# Mutating a nanobody against a cyanobacterial DUF3291 protein

An arginine in a target loop is the landmark of this site, met by the starting nanobody with both a negative and a positive side chain. The target is a DUF3291 domain-containing protein from Cyanophyceae, possibly just one domain of it.

Target sequence: MPLISVTRLKLRNVLYLPRLLPFSLRSTWQAKRAPGNLGVKLLQDRNLAFWTCTAWTDEGAMRRFMRADAHGQAMTKLMDWCSEASVVHWQQDQPDLPDWQEAHRRMIAEGRPSKVNHPSAAHQAFQVDPPRRA

Starting nanobody: DVQLQASGGGSVQAGGSLRLSCVASQNISNKYDVGWYRQVPGSQRERVALILGENINYAGSVEGRFTISRDNAKNSIYLQMNNLKPEDSAVYYCRAWDGFDYWGQGTQVTVSS

This is the structural model for those sequences.
Amino acid sequence: MPLISVTRLKLRNVLYLPRLLPFSLRSTWQAKRAPGNLGVKLLQDRNLAFWTCTAWTDEGAMRRFMRADAHGQAMTKLMDWCSEASVVHWQQDQPDLPDWQEAHRRMIAEGRPSKVNHPSAAHQAFQVDPPRRA
Amino acid sequence: DVQLQASGGGSVQAGGSLRLSCVASQNISNKYDVGWYRQVPGSQRERVALILGENINYAGSVEGRFTISRDNAKNSIYLQMNNLKPEDSAVYYCRAWDGFDYWGQGTQVTVSS
Repeated sequence: MPLISVTRLKLRNVLYLPRLLPFSLRSTWQAKRAPGNLGVKLLQDRNLAFWTCTAWTDEGAMRRFMRADAHGQAMTKLMDWCSEASVVHWQQDQPDLPDWQEAHRRMIAEGRPSKVNHPSAAHQAFQVDPPRRA
Repeated sequence: DVQLQASGGGSVQAGGSLRLSCVASQNISNKYDVGWYRQVPGSQRERVALILGENINYAGSVEGRFTISRDNAKNSIYLQMNNLKPEDSAVYYCRAWDGFDYWGQGTQVTVSS
């Protein structure tokens, strides 16, 4: 059954942007090539926030990608760079990537924060700003 | 991998109380964040209560009525539900995460008017 994964990250400040961008591009390229990937899309949001949505043939494919050394190393660095981080996963019958409003609604309803080393007040309260309208 | 088993669900009249328990198969120390979610058939799963390090987050619909707690010595997570309402009827799922997510199998709560 297809699995959708959505991640939102917010940088502590703009100085981390040159560090984030290479990792984002590498992770996107790796996700598109990973066995079982069905799609990837990104959104650069307001206030240094970034959304990533991926679709997978099953949860196992997603888990294998998330456990890869390169992705794990990226997560450790993101804990230092970000003041907010959250994730949501769900299964659906079709592999269609959700629009960003649906991604946010899913995040609020069934998501959870990821650990960061310098959390904002919003992160501590699990308050996730909606994505910019496109 | 962590296995979570939820229990304590059942039927109760409105205004009543229930206490849900969730036992982990291995140590889920304070390194893990934990929470309770619920789902009504045909609806999306929704957050109920989270323990995020030293911070506690409640959904607005349950704040003041529900209390989440954990006992690391027993590898357990609890949800005390007071003043229950019919709209609280759902399958309740516990969740723990440290980077990877682990879910319980759920326990049914039914509140009759």

Numbering is sequential along each chain, with no antibody scheme. All structures and effects here come from computational assessment of the interface, and none from experiment. Each candidate is built from and compared with the reference, the best design so far.

## D33I, L52F and F100Y

The predicted effect of D33I, L52F and F100Y is strongly negative. In the reference, binder Asp33 forms a salt bridge with target Lys115, Leu52 rests on target Pro113, and Phe100 on target Arg67. Isoleucine cannot keep that bridge, but with no reliable pose, no single mutation can be blamed.

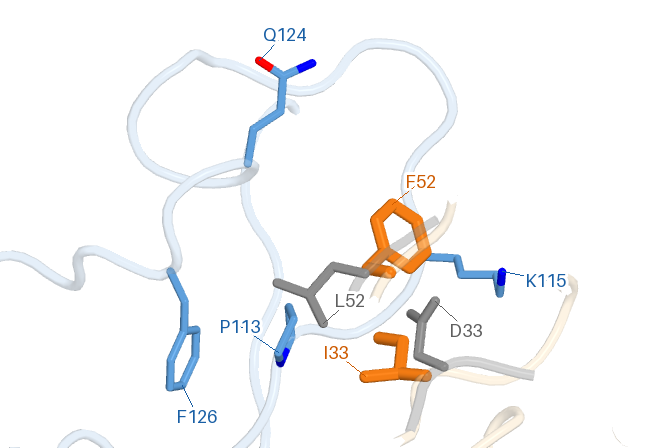
L52F and D33I overlaid on the reference pose near Pro113, Lys115 and Phe126, with old side chains gray, new ones orange and target residues blue. Only one of the repeated predictions is pictured each time, with dashes for its possible hydrogen bonds; the discussion ignores those that don't recur across predictions.

## L50I, G99A and F100R

L50I, G99A and F100R also have a large negative predicted effect. Binder Leu50 normally lies against target Phe126, and the Gly99 backbone hydrogen-bonds to target Arg112. The candidate has no dependable pose. Repulsion between the new arginine and target Arg67 is one possible cause.

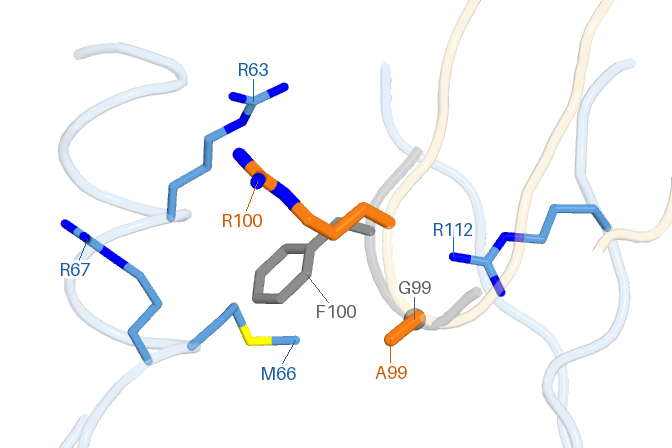
F100R and G99A with target Arg63, Met66, Arg67 and Arg112.

## G99L and D101N

With G99L and D101N, the predicted effect is sharply negative. The model cannot place this nanobody confidently. Asparagine lacks the charge that binder Asp101 uses to pair with target Arg112, although leucine's bulk at 99 could matter too.

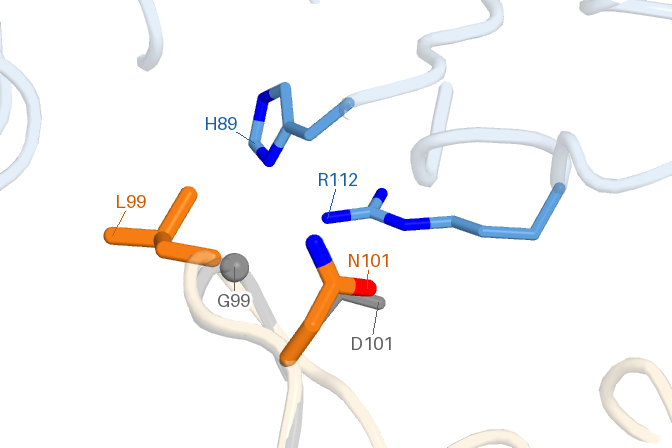
G99L and D101N overlaid on the reference pose near target His89 and Arg112.

## N57E and W97E

Combining N57E and W97E gives a strongly negative predicted effect. Binder Asn57 hydrogen-bonds to the target backbone at Ala125, while Trp97 lies against target Arg112 and bonds to the Pro113 backbone. Glutamate normally cannot donate such bonds, which may explain why no convincing pose emerges.

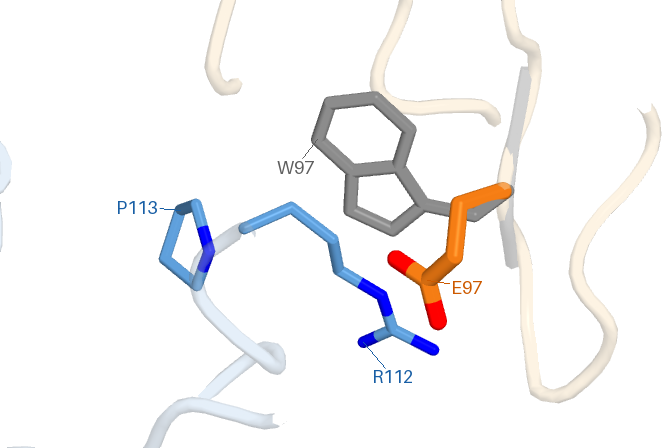
W97E overlaid on the reference pose beside target Arg112 and Pro113.

## L50W, N57V and W97Q

For L50W, N57V and W97Q, the predicted effect is again heavily negative. The binder gains bulk beside target Phe126, loses an amide beside Ala125 and gives up its ring against Arg112. The pose is too uncertain to separate these changes.

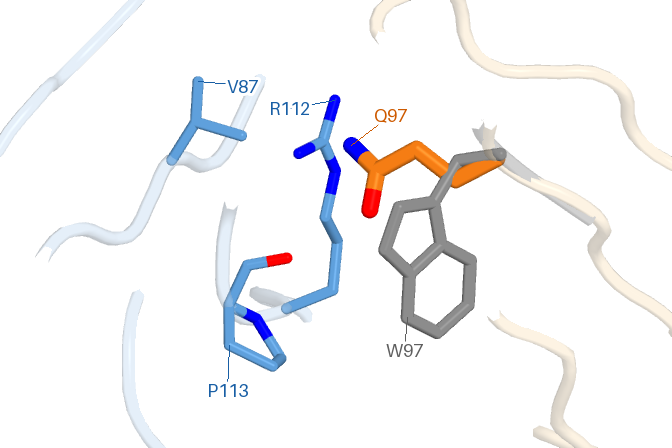
W97Q overlaid on the reference pose near target Val87, Arg112 and Pro113.

## N57V

On its own, N57V has a large negative predicted effect. Valine still touches target Ala125, but cannot make asparagine's hydrogen bond to its backbone. This CDR2 position therefore seems to need a suitable polar group. The same mutation may account for part of the previous result.

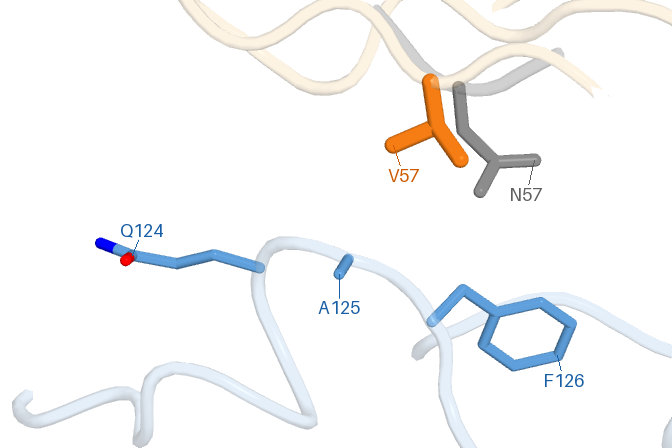
N57V with target Gln124, Ala125 and Phe126.

## D33E and F100L

The predicted effect of D33E and F100L is positive, and this candidate becomes the reference. In CDR3, Leu100 nestles against target Arg63, Met66 and Arg67, where phenylalanine reached only Arg67. Binder Asp101 also gains a backbone hydrogen bond to Arg63. In CDR1, Glu33 loses the bridge to target Lys115 and only grazes that loop. Leucine's fit against methionine and the arginines' hydrocarbon stems is the likelier benefit, though neither mutation is tested alone.

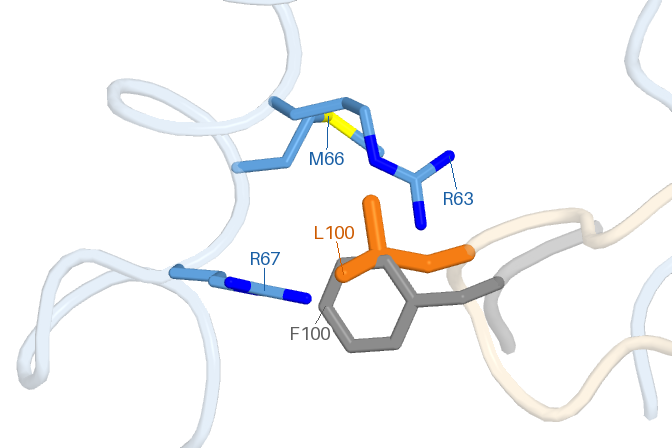
F100L with target Arg63, Met66 and Arg67.

## E33T and D101Y

E33T with D101Y has a strongly negative predicted effect. No trustworthy pose remains. Binder Glu33 contributes little contact, so suspicion falls more on replacing Asp101, whose salt bridge with target Arg112 is beyond a neutral tyrosine.

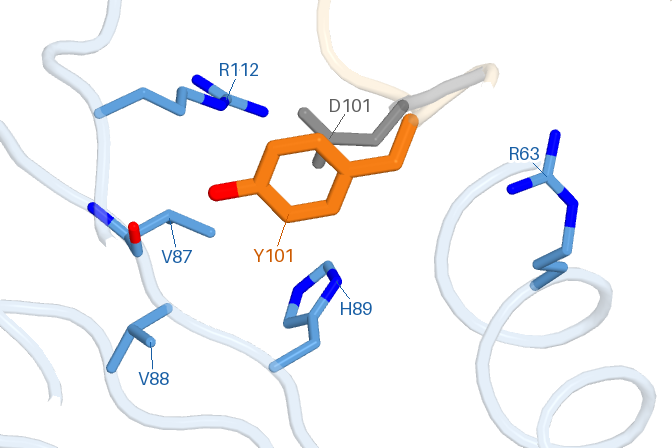
D101Y overlaid on the reference pose near target Arg63, His89 and Arg112.

## L52I

L52I yields a positive predicted effect and is carried forward. Isoleucine keeps leucine's contact with target Pro113 and adds Gln124. Binder Leu50 also settles against target Phe126, Asn55 against Gln124 and Trp97 against Pro113. Moving the side chain's branch point apparently helps this whole patch fit.

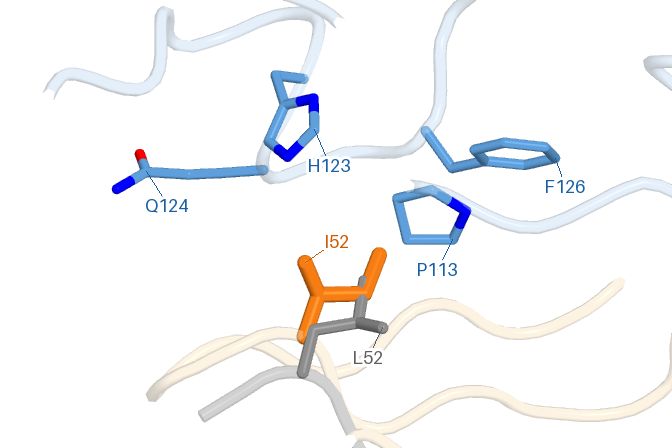
L52I with target Pro113, His123, Gln124 and Phe126.

## W97H, L100Y and D101Y

Together, W97H, L100Y and D101Y produce a large negative predicted effect. They shrink the binder's ring against target Arg112 and Pro113, enlarge the side chain against the Met66 helix, and remove the charge paired with Arg112. Any of these could underlie the lack of a credible pose.

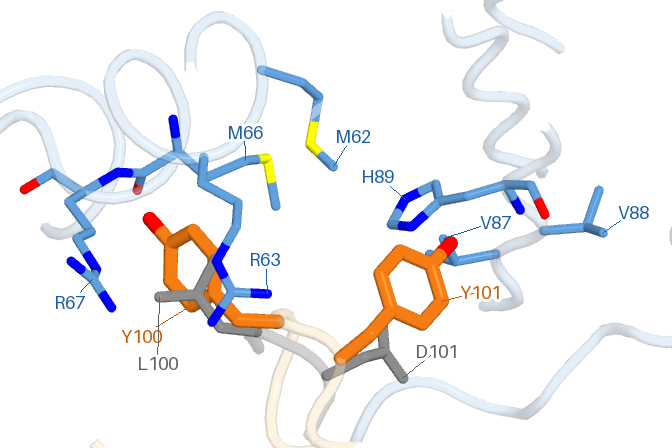
D101Y and L100Y overlaid on the reference pose near target Arg63, Met66, Arg67 and His89.

## E33T and L100G

When E33T accompanies L100G, the predicted effect is strongly negative. The pose is again unresolved. Glycine leaves no side chain to cover target Arg63, Met66 and Arg67, a plausible cause. However, both candidates containing E33T fare badly, so threonine cannot be cleared.

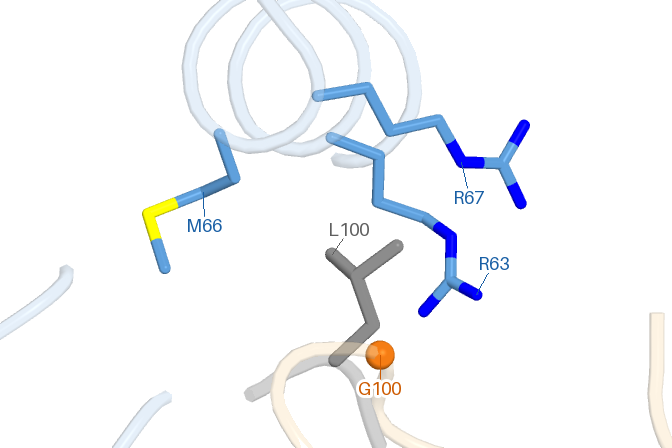
L100G overlaid on the reference pose beside target Arg63, Met66 and Arg67.

## I52Y, R95K and G99D

I52Y, R95K and G99D have a positive predicted effect, and the reference now takes on all three. Tyr52 retains the packing on target Pro113 and Gln124 and adds hydrogen bonds to the backbone of Gln124 and Phe126, which isoleucine's side chain cannot make. Binder Asp99 keeps its backbone bond to target Arg112 and brings a complementary charge nearby.

There are losses too. Binder Lys95 gives up arginine's bond to the target Glu110 backbone and its packing on Arg112, while the like charges remain close. Binder Leu50 leaves target Phe126. Tyrosine's new bonds may outweigh these costs, but its contribution is not isolated.

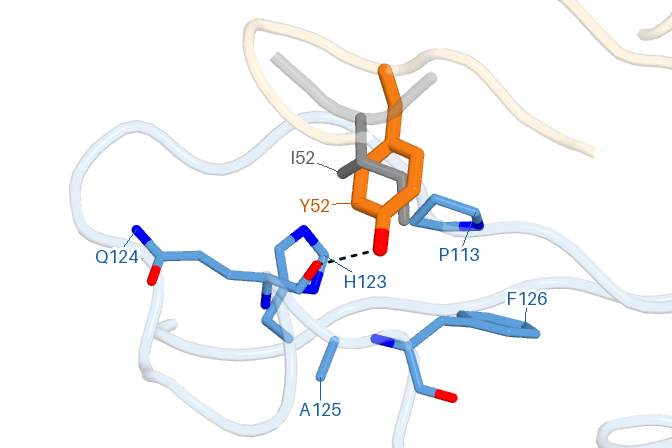
I52Y with target Pro113, Gln124, Ala125 and Phe126.

## Y102I

The predicted effect of Y102I is strongly negative. Binder Tyr102 only brushes target Arg63 and Arg67, and isoleucine makes no lasting contact. The larger changes are elsewhere: binder Asp1 loses its salt bridge with target Arg67, and Tyr37 and Trp97 lose their bonds to the target backbone at Gly111 and Pro113. New packing by binder Tyr32 and Glu33 on the target loop does not compensate. Tyr102 may help hold CDR3 in shape.

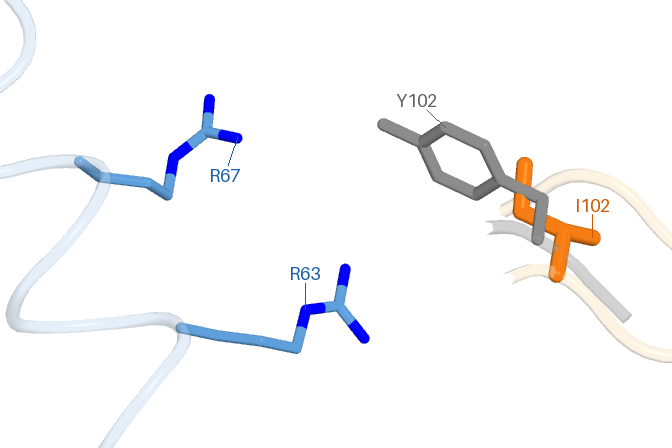
Y102I with target Arg63 and Arg67.

## D99E

For D99E the predicted effect is essentially neutral, so the reference keeps aspartate. The longer side chain reaches target Met75 to no evident advantage. The bond to target Arg112 persists, as expected for one made by the binder's backbone.

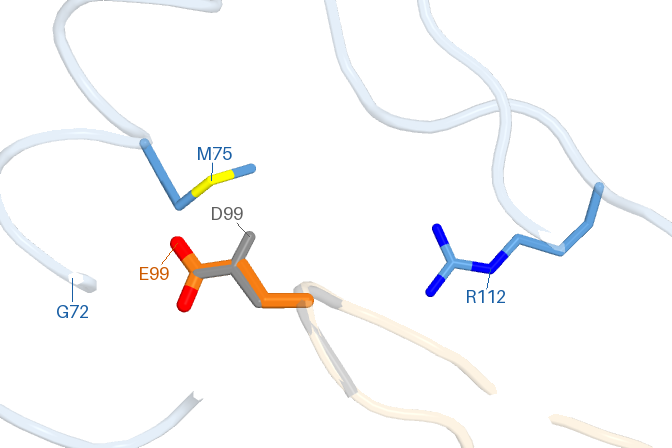
D99E with target Gly72, Met75 and Arg112.

## L50Y, Y52W and D99N

L50Y, Y52W and D99N bring a negative predicted effect. Binder position 50 trades target Arg112 for Pro113 and Phe126. Trp52 keeps target Pro113 and reaches Pro119 and His123, but loses the Gln124 packing and tyrosine's hydrogen bonds. Asn99 preserves the bond to target Arg112 without the charge, and binder Arg47 replaces Tyr37 in bonding to target Gly111. The extra aromatic contact seems not to repay the lost polar interactions.

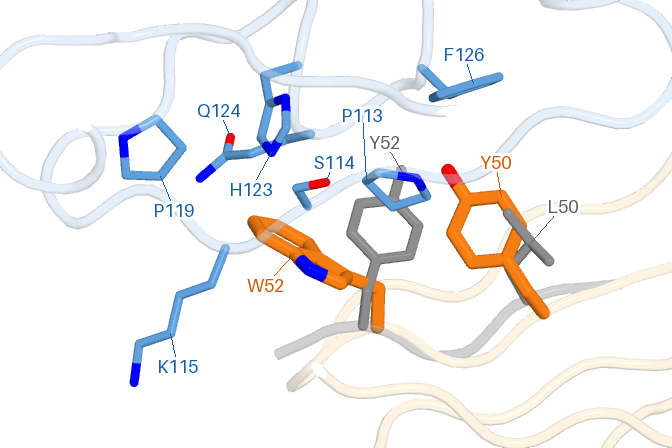
Y52W and L50Y with target Pro113, Pro119, His123, Gln124 and Phe126.

## Y52E and K95D

With Y52E and K95D, the predicted effect is strongly negative. An acid at binder position 95 looks attractive beside target Arg112, yet no reliable pose results. Losing tyrosine's packing and backbone bonds around target Gln124 could be responsible, as could crowding the binder with acids.

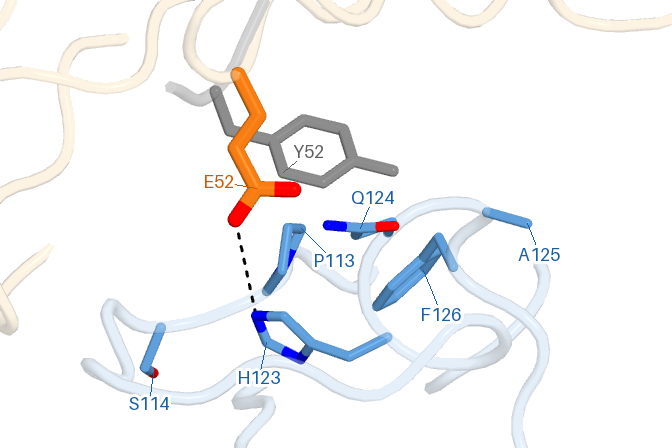
Y52E overlaid on the reference pose near target Pro113, Gln124 and Phe126.

## What the target wants

The best design carries D33E, L52Y, R95K, G99D and F100L. It has a confidently modelled interface and is predicted to be far better than the start.

Final nanobody: DVQLQASGGGSVQAGGSLRLSCVASQNISNKYEVGWYRQVPGSQRERVALIYGENINYAGSVEGRFTISRDNAKNSIYLQMNNLKPEDSAVYYCKAWDDLDYWGQGTQVTVSS

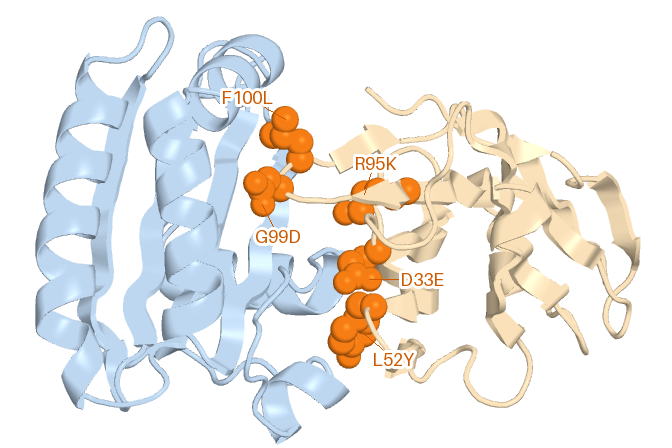
The final complex, with the target pale blue, the binder pale orange and side chains that differ from the start as orange spheres.

The predictions favor surrounding target Arg112 with a tryptophan at binder position 97, an aspartate at 101 and a backbone hydrogen bond from 99, where either acid serves. Leucine at 100 suits the target's Arg63, Met66 and Arg67 patch. In CDR2, they favor side chains that bond to the target backbone from Gln124 to Phe126: asparagine at 57, and tyrosine at 52, which also covers Pro113. The binder's framework contributes through Tyr37 and Arg47 along target Ile108 to Gly111, and through Asp1 at target Arg67.

The clearest changes to avoid are N57V and Y102I, each strongly unfavorable alone in the predictions. Replacing binder Trp97 or Asp101, or putting tyrosine, arginine or glycine at 100, also looks risky, although that evidence comes only from combined mutations.